HlyU is a bacterial transcriptional activator, best known for switching on virulence genes in Vibrio species. The site considered here is a mostly helical surface with both hydrophobic and polar patches, and the binder is a 91-residue minibinder. All structures and outcomes below come from computation, and none has been measured in the lab.

Target sequence: MFHCIVLDMSKLENTNIKVSSSSLNELQTRAASVAEQLALLSNTNRLLVLCHLLEGEQSVGDLQSQLELSQSALSQHLSKLRDAGMVATRRDRQTIFYRIADPRVQEMMEALYRIYCV

Starting binder: GKEELEFFLEITKAVYPQIEQEMEEFQAAYERLLAVEEEYGEGSDPAREALKEYREKAGYGDDPEESNQQFENELAFLEDLMERLEERIAQ

Computed backbone of the complex, before any changes:
């Protein structure tokens, strides 16, 4: 069952990702990209990863400590999100950090929040 | 408003068969792996190639039952989302 705690809106309010008033029209013209992102968001673990990344950039170790996932399972989820362009990486020495790369991630999560939690 | 909900419903309906196809492709890759391992042996070159394809399609680790469950959870989520969208559109 989808749980409103997963989509805590206070996390969305503190991001640097901007959402314009015209974003609905842009979403409609990019239906194929939206469908790909929704497919990836339909998995609870990937949704939780994105919720944490909306608070800011995080390492794989930090994400794993906050999620009950094996390293291999987390790596597979991150790979799918990266291949879809929803997240991007930054290396700092031996540590890889993930961040939100597509501002439509926040737009999609806000839409899901309005449906499940409002 | 209502137009936004109807667009979201259209998108959700399009995603559902994509997840079904991904699940079917995973199941086929697993069946192919088992067949190749039975015929050629687990350490053979054909088995290694089949294992690579299987792992690429797995949604969670190497356990096929866990991967099937994750696909089913994703489909159940989408079914629930479609129902909620339809309810809000009718209001």
């Amino acid at each position: 069952m989808f749980h409103c705690i997963v989509l805590d809106m206070s996390k969305l309010e503190n991001t640097n990702i901007k959402v314009s008033s015209s974003s609905l029209n842009e979403l409609q013209t990019r239906a194929a990209s939206v469908a790909e992102q929704l497919a990836l968001l339909s998995n609870t673990n990937r949704l939780l990863v994105l919720c944490h990344l909306l608070e800011g950039e995080q390492s794989v170790g930090d994400l794993q400590s906050q999620l009950e996932l094996s390293q291999s399972a987390l790596s597979q989820h991150l790979s799918k999100l990266r291949d879809a362009g929803m997240v991007a990486t930054r290396r700092d020495r031996q540590t890889i950090f993930y961040r939100i790369a597509d501002p439509r991630v926040q737009e999609m999560m806000e839409a899901l929040y309005r449906i499940y939690c409002v | 408003g209502k137009e936004e909900l109807e667009f979201f419903l259209e998108i959700t309906k399009a995603v559902y068969p994509q997840i079904e196809q991904e699940m079917e492709e995973f199941q086929a890759a697993y069946e192919r792996l088992l067949a190749v391992e039975e015929e050629y042996g687990e350490g053979s070159d054909p088995a290694r190639e089949a294992l690579k394809e299987y792992r690429e399609k797995a949604g969670y680790g190497d356990d096929p039952e866990e991967s099937n469950q994750q696909f089913e959870n994703e489909l159940a989520f989408l079914e629930d989302l479609m129902e909620r969208l339809e309810e809000r559109i009718a209001q």

At the outset, the binder's first helix lies along a nonpolar stretch of the target that includes Ala31, Val34, Ala35 and Leu38. Its third helix runs from the target's polar Ser42, Asn43 and Arg46 to Leu112, Ile115 and Tyr116. Each mutant is made from the best design so far and compared with it, and mutations always refer to the binder.

## Mutant 1: D80I

D80I ranks lower than the starting design. The binder's Asp80, in the third helix, hydrogen-bonds to the target's Tyr116. Isoleucine cannot make that bond, which may contribute, though the mutant has no reliably modelled complex to inspect.

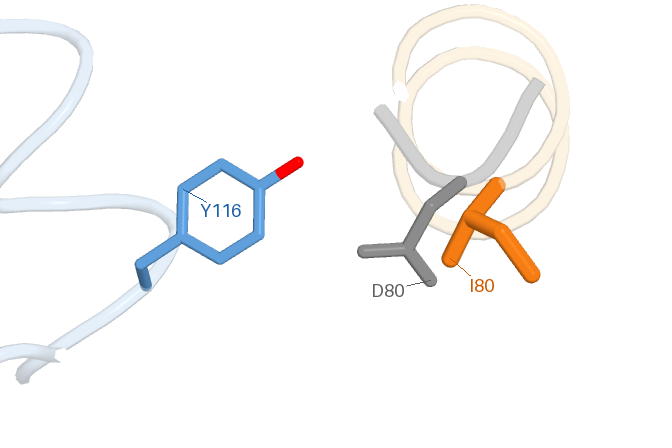
D80I laid onto the earlier design's pose near Tyr116, with the old side chain gray, the new one orange and target residues blue. Here and below, any dashes link polar atoms that lie close in one sampled model; a bond that most other predictions lack is treated as absent in the text.

## Mutant 2: A58D

With A58D, predicted affinity rises sharply. The binder's Ala58 sits in a loop and only grazes the target's Gln76, whereas aspartate forms a salt bridge with the target's Lys80. A nearly idle position now offers a complementary charge, a plausible source of the gain. This becomes the best design so far.

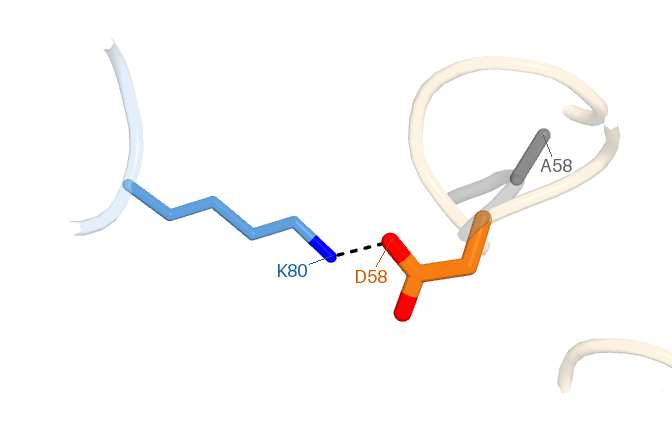
A58D with the target's Lys80.

## Mutant 3: F77V

F77V is expected to hurt badly. From the third helix, the binder's Phe77 packs against the target's Ser42, Leu112 and Tyr116. The mutant cannot be placed with confidence, but valine is probably too short to span the surface that the ring covers.

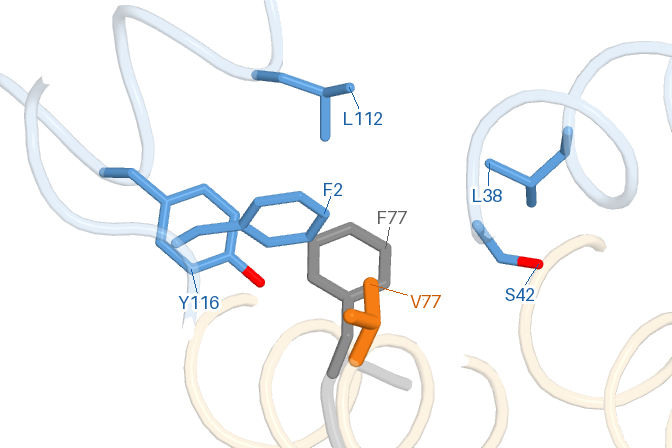
F77V with the target's Phe2, Leu38, Ser42, Leu112 and Tyr116.

## Mutant 4: F7R/E74D

The pair F7R/E74D ranks far lower. In the binder, Phe7 rests on the target's Ala31, while Glu74 lies against the target's Ser42 and Asn43 and hydrogen-bonds to the latter. Arginine brings charge to a nonpolar patch, and aspartate shortens the acid's reach. Either could be responsible, and no dependable pose emerges.

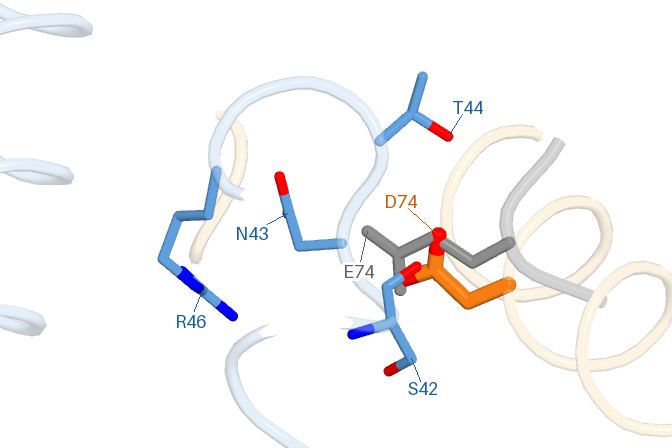
E74D with the target's Ser42, Asn43, Thr44 and Arg46.

## Mutant 5: F7L/D58R

Predicted affinity is much lower for F7L/D58R, whose placement on the target is uncertain. Leucine removes the aromatic ring beside the target's Ala31, and arginine puts a positive charge where the binder paired with the target's Lys80. Repulsion is a reasonable suspect, but the two effects cannot be separated.

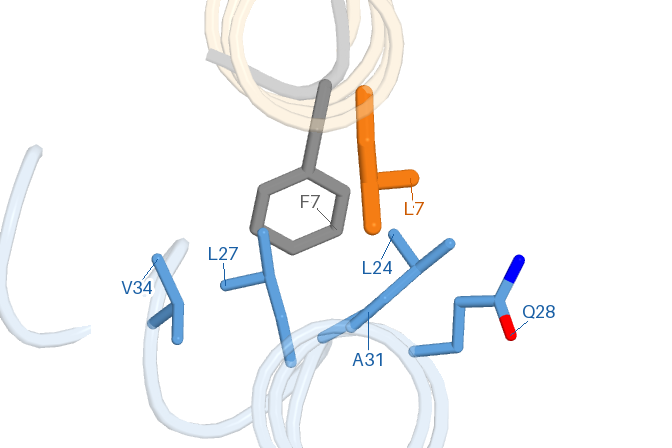
F7L with the target's Leu24, Leu27, Gln28, Ala31 and Val34.

## Mutant 6: D58A/E74Q

D58A/E74Q ranks lower. Restoring alanine removes the salt bridge to the target's Lys80. The binder's Gln74 hydrogen-bonds to the target's Ser42 and Ala39 backbone, giving up Asn43. Elsewhere, the binder's Tyr60 gains the target's His77, but its Gln70 loses Asn43 and its Phe77 loses Leu112. Undoing A58D could explain the drop by itself, so glutamine's effect remains open.

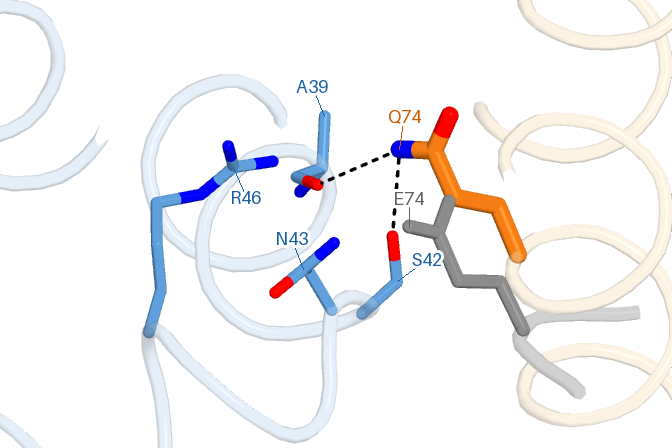
E74Q with the target's Ala39, Ser42, Asn43 and Arg46.

## Mutant 7: R88K

R88K leaves predicted affinity about the same and is not kept. Near the end of the third helix, lysine preserves arginine's packing on the target's Ile115 and hydrogen bond to the Val118 backbone, but drops the bond to the Arg114 backbone. Either long, basic side chain seems acceptable.

The binder's Arg55, Asp58 and Tyr60 also lose contacts, including the salt bridge to the target's Lys80. That this costs so little is unexplained, and cautions against leaning on any single modelled contact.

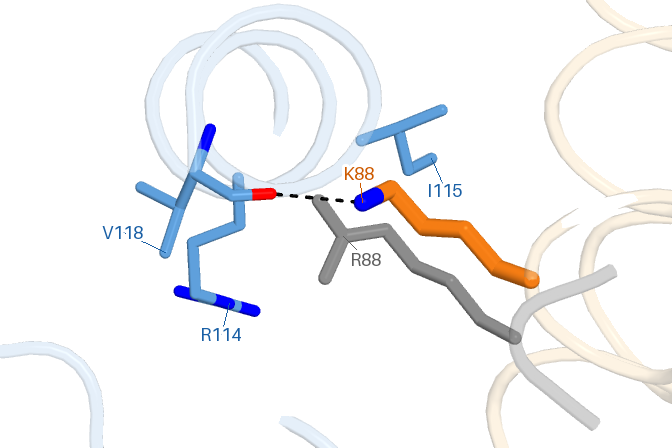
R88K with the target's Arg114, Ile115 and Val118.

## Mutant 8: I11L

Predicted affinity falls with I11L. The binder's Ile11, in the first helix, fits against the target's Ala31, Val34 and Ala35. Leucine trades Ala31 for Leu38, while the binder's Thr12, Leu78 and Leu81 all lose touch with that same leucine. The side chains are equal in size, so the different branching probably disturbs the surrounding packing.

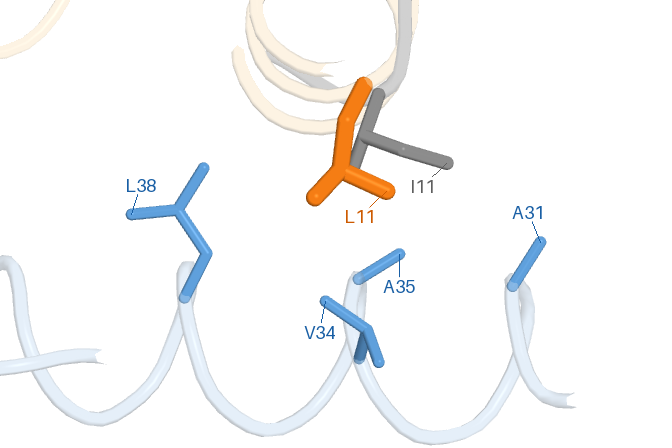
I11L with the target's Ala31, Val34, Ala35 and Leu38.

## Mutant 9: D80N

D80N is expected to hurt. Like aspartate, asparagine packs against and hydrogen-bonds to the target's Tyr116, although the binder's Gln70 loses its bond to the target's Asn43. The local contacts do not explain the decline. Since isoleucine also ranks lower here, the negative charge itself may matter.

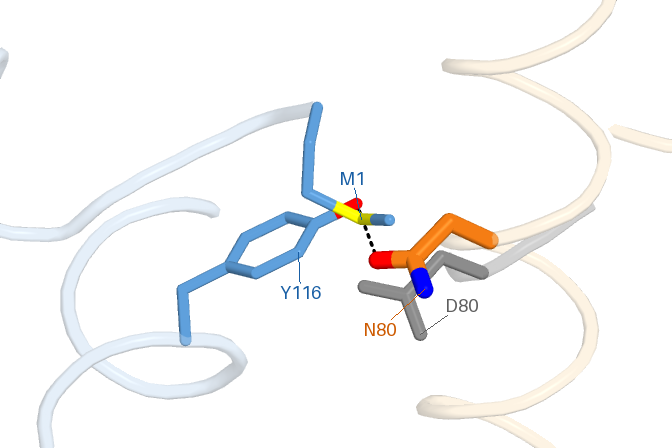
D80N with the target's Met1 and Tyr116.

## Mutant 10: F8I/I11W

For F8I/I11W, predicted affinity falls steeply. The binder's Phe8 covers the target's Met108, Leu112 and Ile115, and its Ile11 nestles against Ala31, Val34 and Ala35. Shrinking the first could leave a gap, and enlarging the second could cause crowding. With both changed and no trustworthy complex, neither can be singled out.

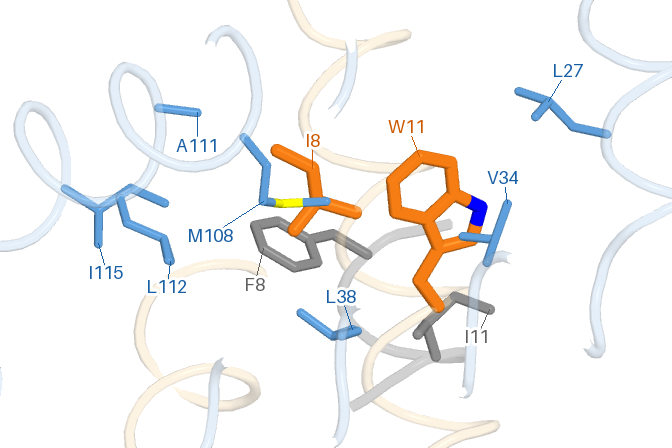
F8I/I11W with the target's Leu27, Val34, Leu38, Met108, Ala111, Leu112 and Ile115.

## Mutant 11: I19F/D80L

I19F/D80L ranks far lower and yields no convincing binding geometry. The binder's Ile19 only brushes the target's Ala39 and Ser42, and phenylalanine adds bulk there. Leucine at binder position 80 removes both the charge and the bond to the target's Tyr116. That fits the earlier aspartate replacements, though I19F may share the blame.

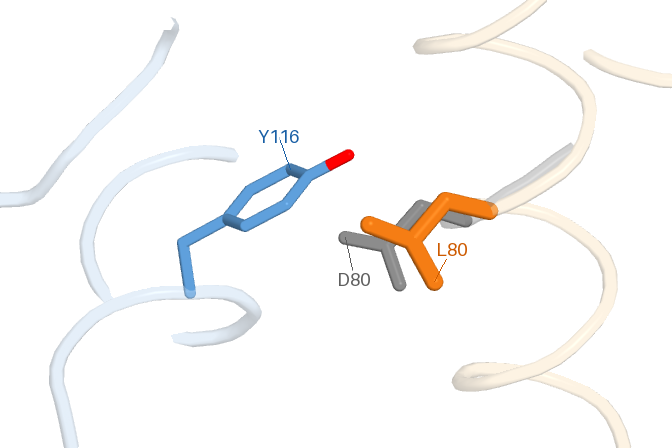
D80L laid onto the earlier design's pose, with the target's Tyr116.

## Mutant 12: E56Q

Predicted affinity is lower with E56Q. The binder's Glu56, in the second helix, has only marginal contact with the target's Lys80, and glutamine has no consistent partner. The binder's Phe8, Arg55 and Tyr60 also lose the target's Met108, Gln76 and Ala73, respectively. Longer-range attraction to Lys80 might explain why the acid is preferred.

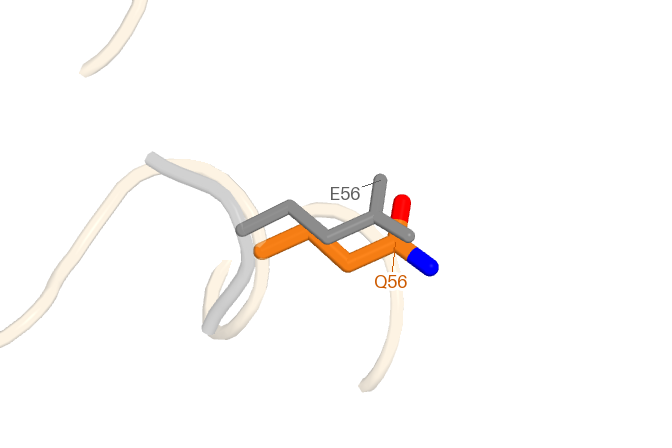
E56Q, with no target residue near enough to be drawn.

## Mutant 13: R84T/L85Y

R84T/L85Y is expected to hurt greatly. The binder's Arg84 lies across the target's Ile115 and Tyr116, and its Leu85 also meets Ile115. Threonine is shorter and less suited to a helix, while tyrosine needs more room than leucine. Either might spoil the fit, but the modelled complex is too uncertain to say.

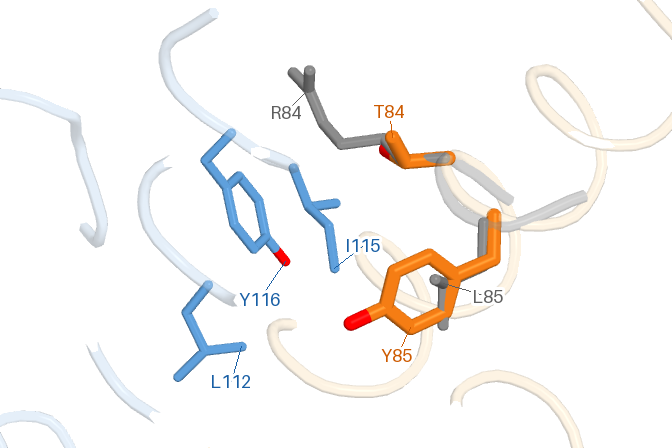
R84T/L85Y laid onto the earlier design's pose, with the target's Leu112, Ile115 and Tyr116.

## Mutant 14: F8Y

F8Y ranks higher. The ring stays on the target's Met108 but now meets Ala111 instead of Leu112 and Ile115. Along the first helix, the binder's Glu4 gains a salt bridge with the target's Arg114, and its Phe7 reaches Leu24. Meanwhile, the binder's Thr12 and Leu78 lose the target's Leu38, and its Arg88 stops packing on Ile115.

No hydrogen bond to the target appears for the new hydroxyl, so the benefit may come from a small resettling of the helix. F8Y joins A58D in the best design so far.

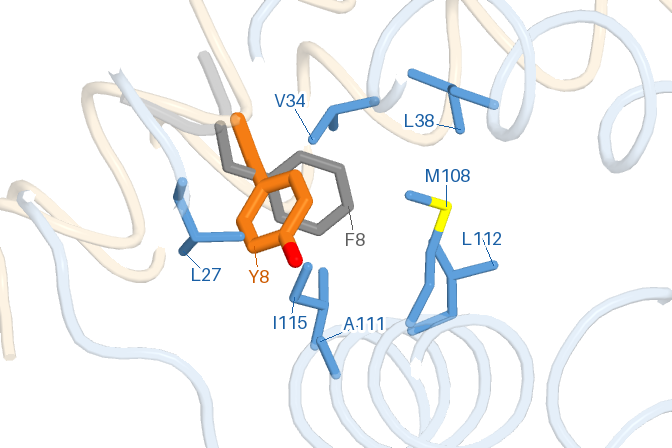
F8Y with the target's Val34, Leu38, Met108, Ala111, Leu112 and Ile115.

## Mutant 15: M23Y

With M23Y, predicted affinity is essentially unchanged. Neither methionine nor tyrosine makes a lasting target contact from this first-helix position, which probably explains the indifference. The mutation is not carried forward.

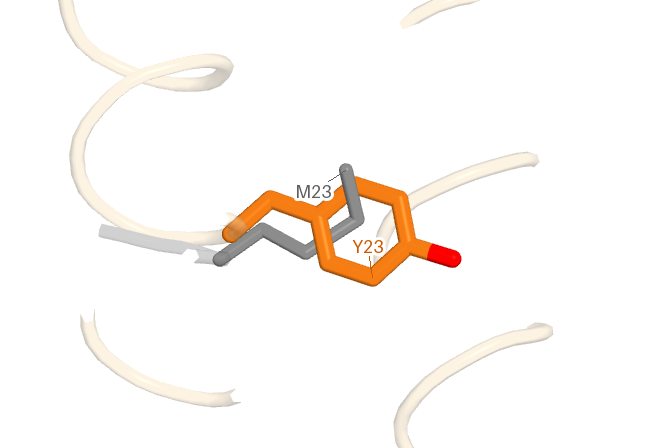
M23Y, with no target residue close enough to show.

## Mutant 16: Q70D/N73Q

Predicted affinity rises with Q70D/N73Q. In the third helix, the binder's Asp70 keeps glutamine's hydrogen bond to the target's Asn43 and adds one to His77. Where the binder's Asn73 had no regular partner, the longer Gln73 packs on the target's Asn43 and Thr44, hydrogen-bonding to the Thr44 side chain and the Ser42 and Thr44 backbone. The binder's Phe77 also gains the target's His3.

The richer polar network plausibly explains the improvement, though neither mutation is tested alone. Both are kept.

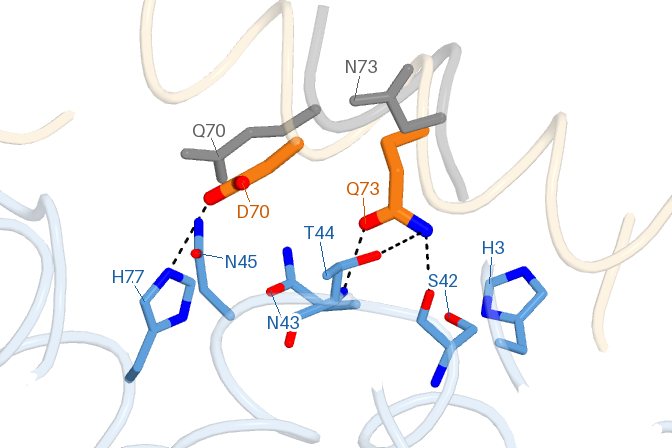
Q70D/N73Q with the target's His3, Ser42, Asn43, Thr44, Asn45 and His77.

## What the predictions favor

The best design overall carries F8Y/A58D/Q70D/N73Q. It ranks far higher than the start, and its interface is modelled with confidence.

Final binder: GKEELEFYLEITKAVYPQIEQEMEEFQAAYERLLAVEEEYGEGSDPAREALKEYREKDGYGDDPEESNQDFEQELAFLEDLMERLEERIAQ

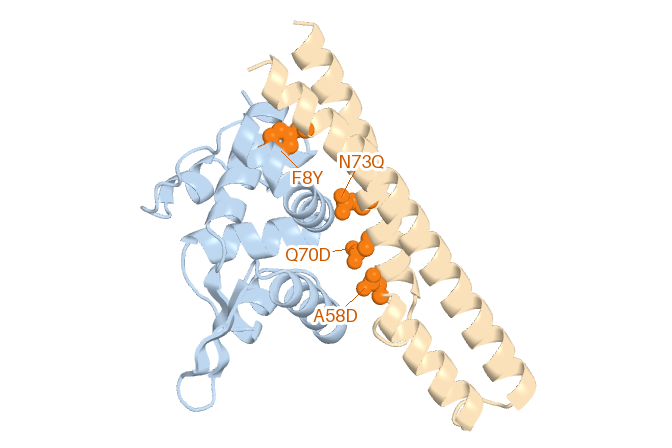
The final complex, with the target pale blue, the binder pale orange and side chains that differ from the start as orange spheres.

On the target's hydrophobic surface, the predictions favor closely fitted side chains. Binder position 11 prefers isoleucine to leucine against Ala31, Val34 and Ala35, position 8 prefers tyrosine to phenylalanine near Ala111, and position 77 prefers phenylalanine to valine over Leu112 and Tyr116. The binder's Phe7, Leu81, Arg84 and Leu85 complete this face, though none is tested alone.

Around it, the predictions favor acids at binder positions 56 and 58 near the target's Lys80, and aspartate at 80 beside its Tyr116. The target's Ser42, Asn43, Thr44, Arg46 and His77 suit the polar combination of binder Asp70, Gln73 and Glu74. Binder position 88 accepts arginine or lysine against the target's backbone.

The clearest things to avoid are shrinking the binder's Phe77, reshaping its Ile11, and neutralizing its Glu56, Asp58 or Asp80. Against this target, even a conservative swap can lower predicted affinity.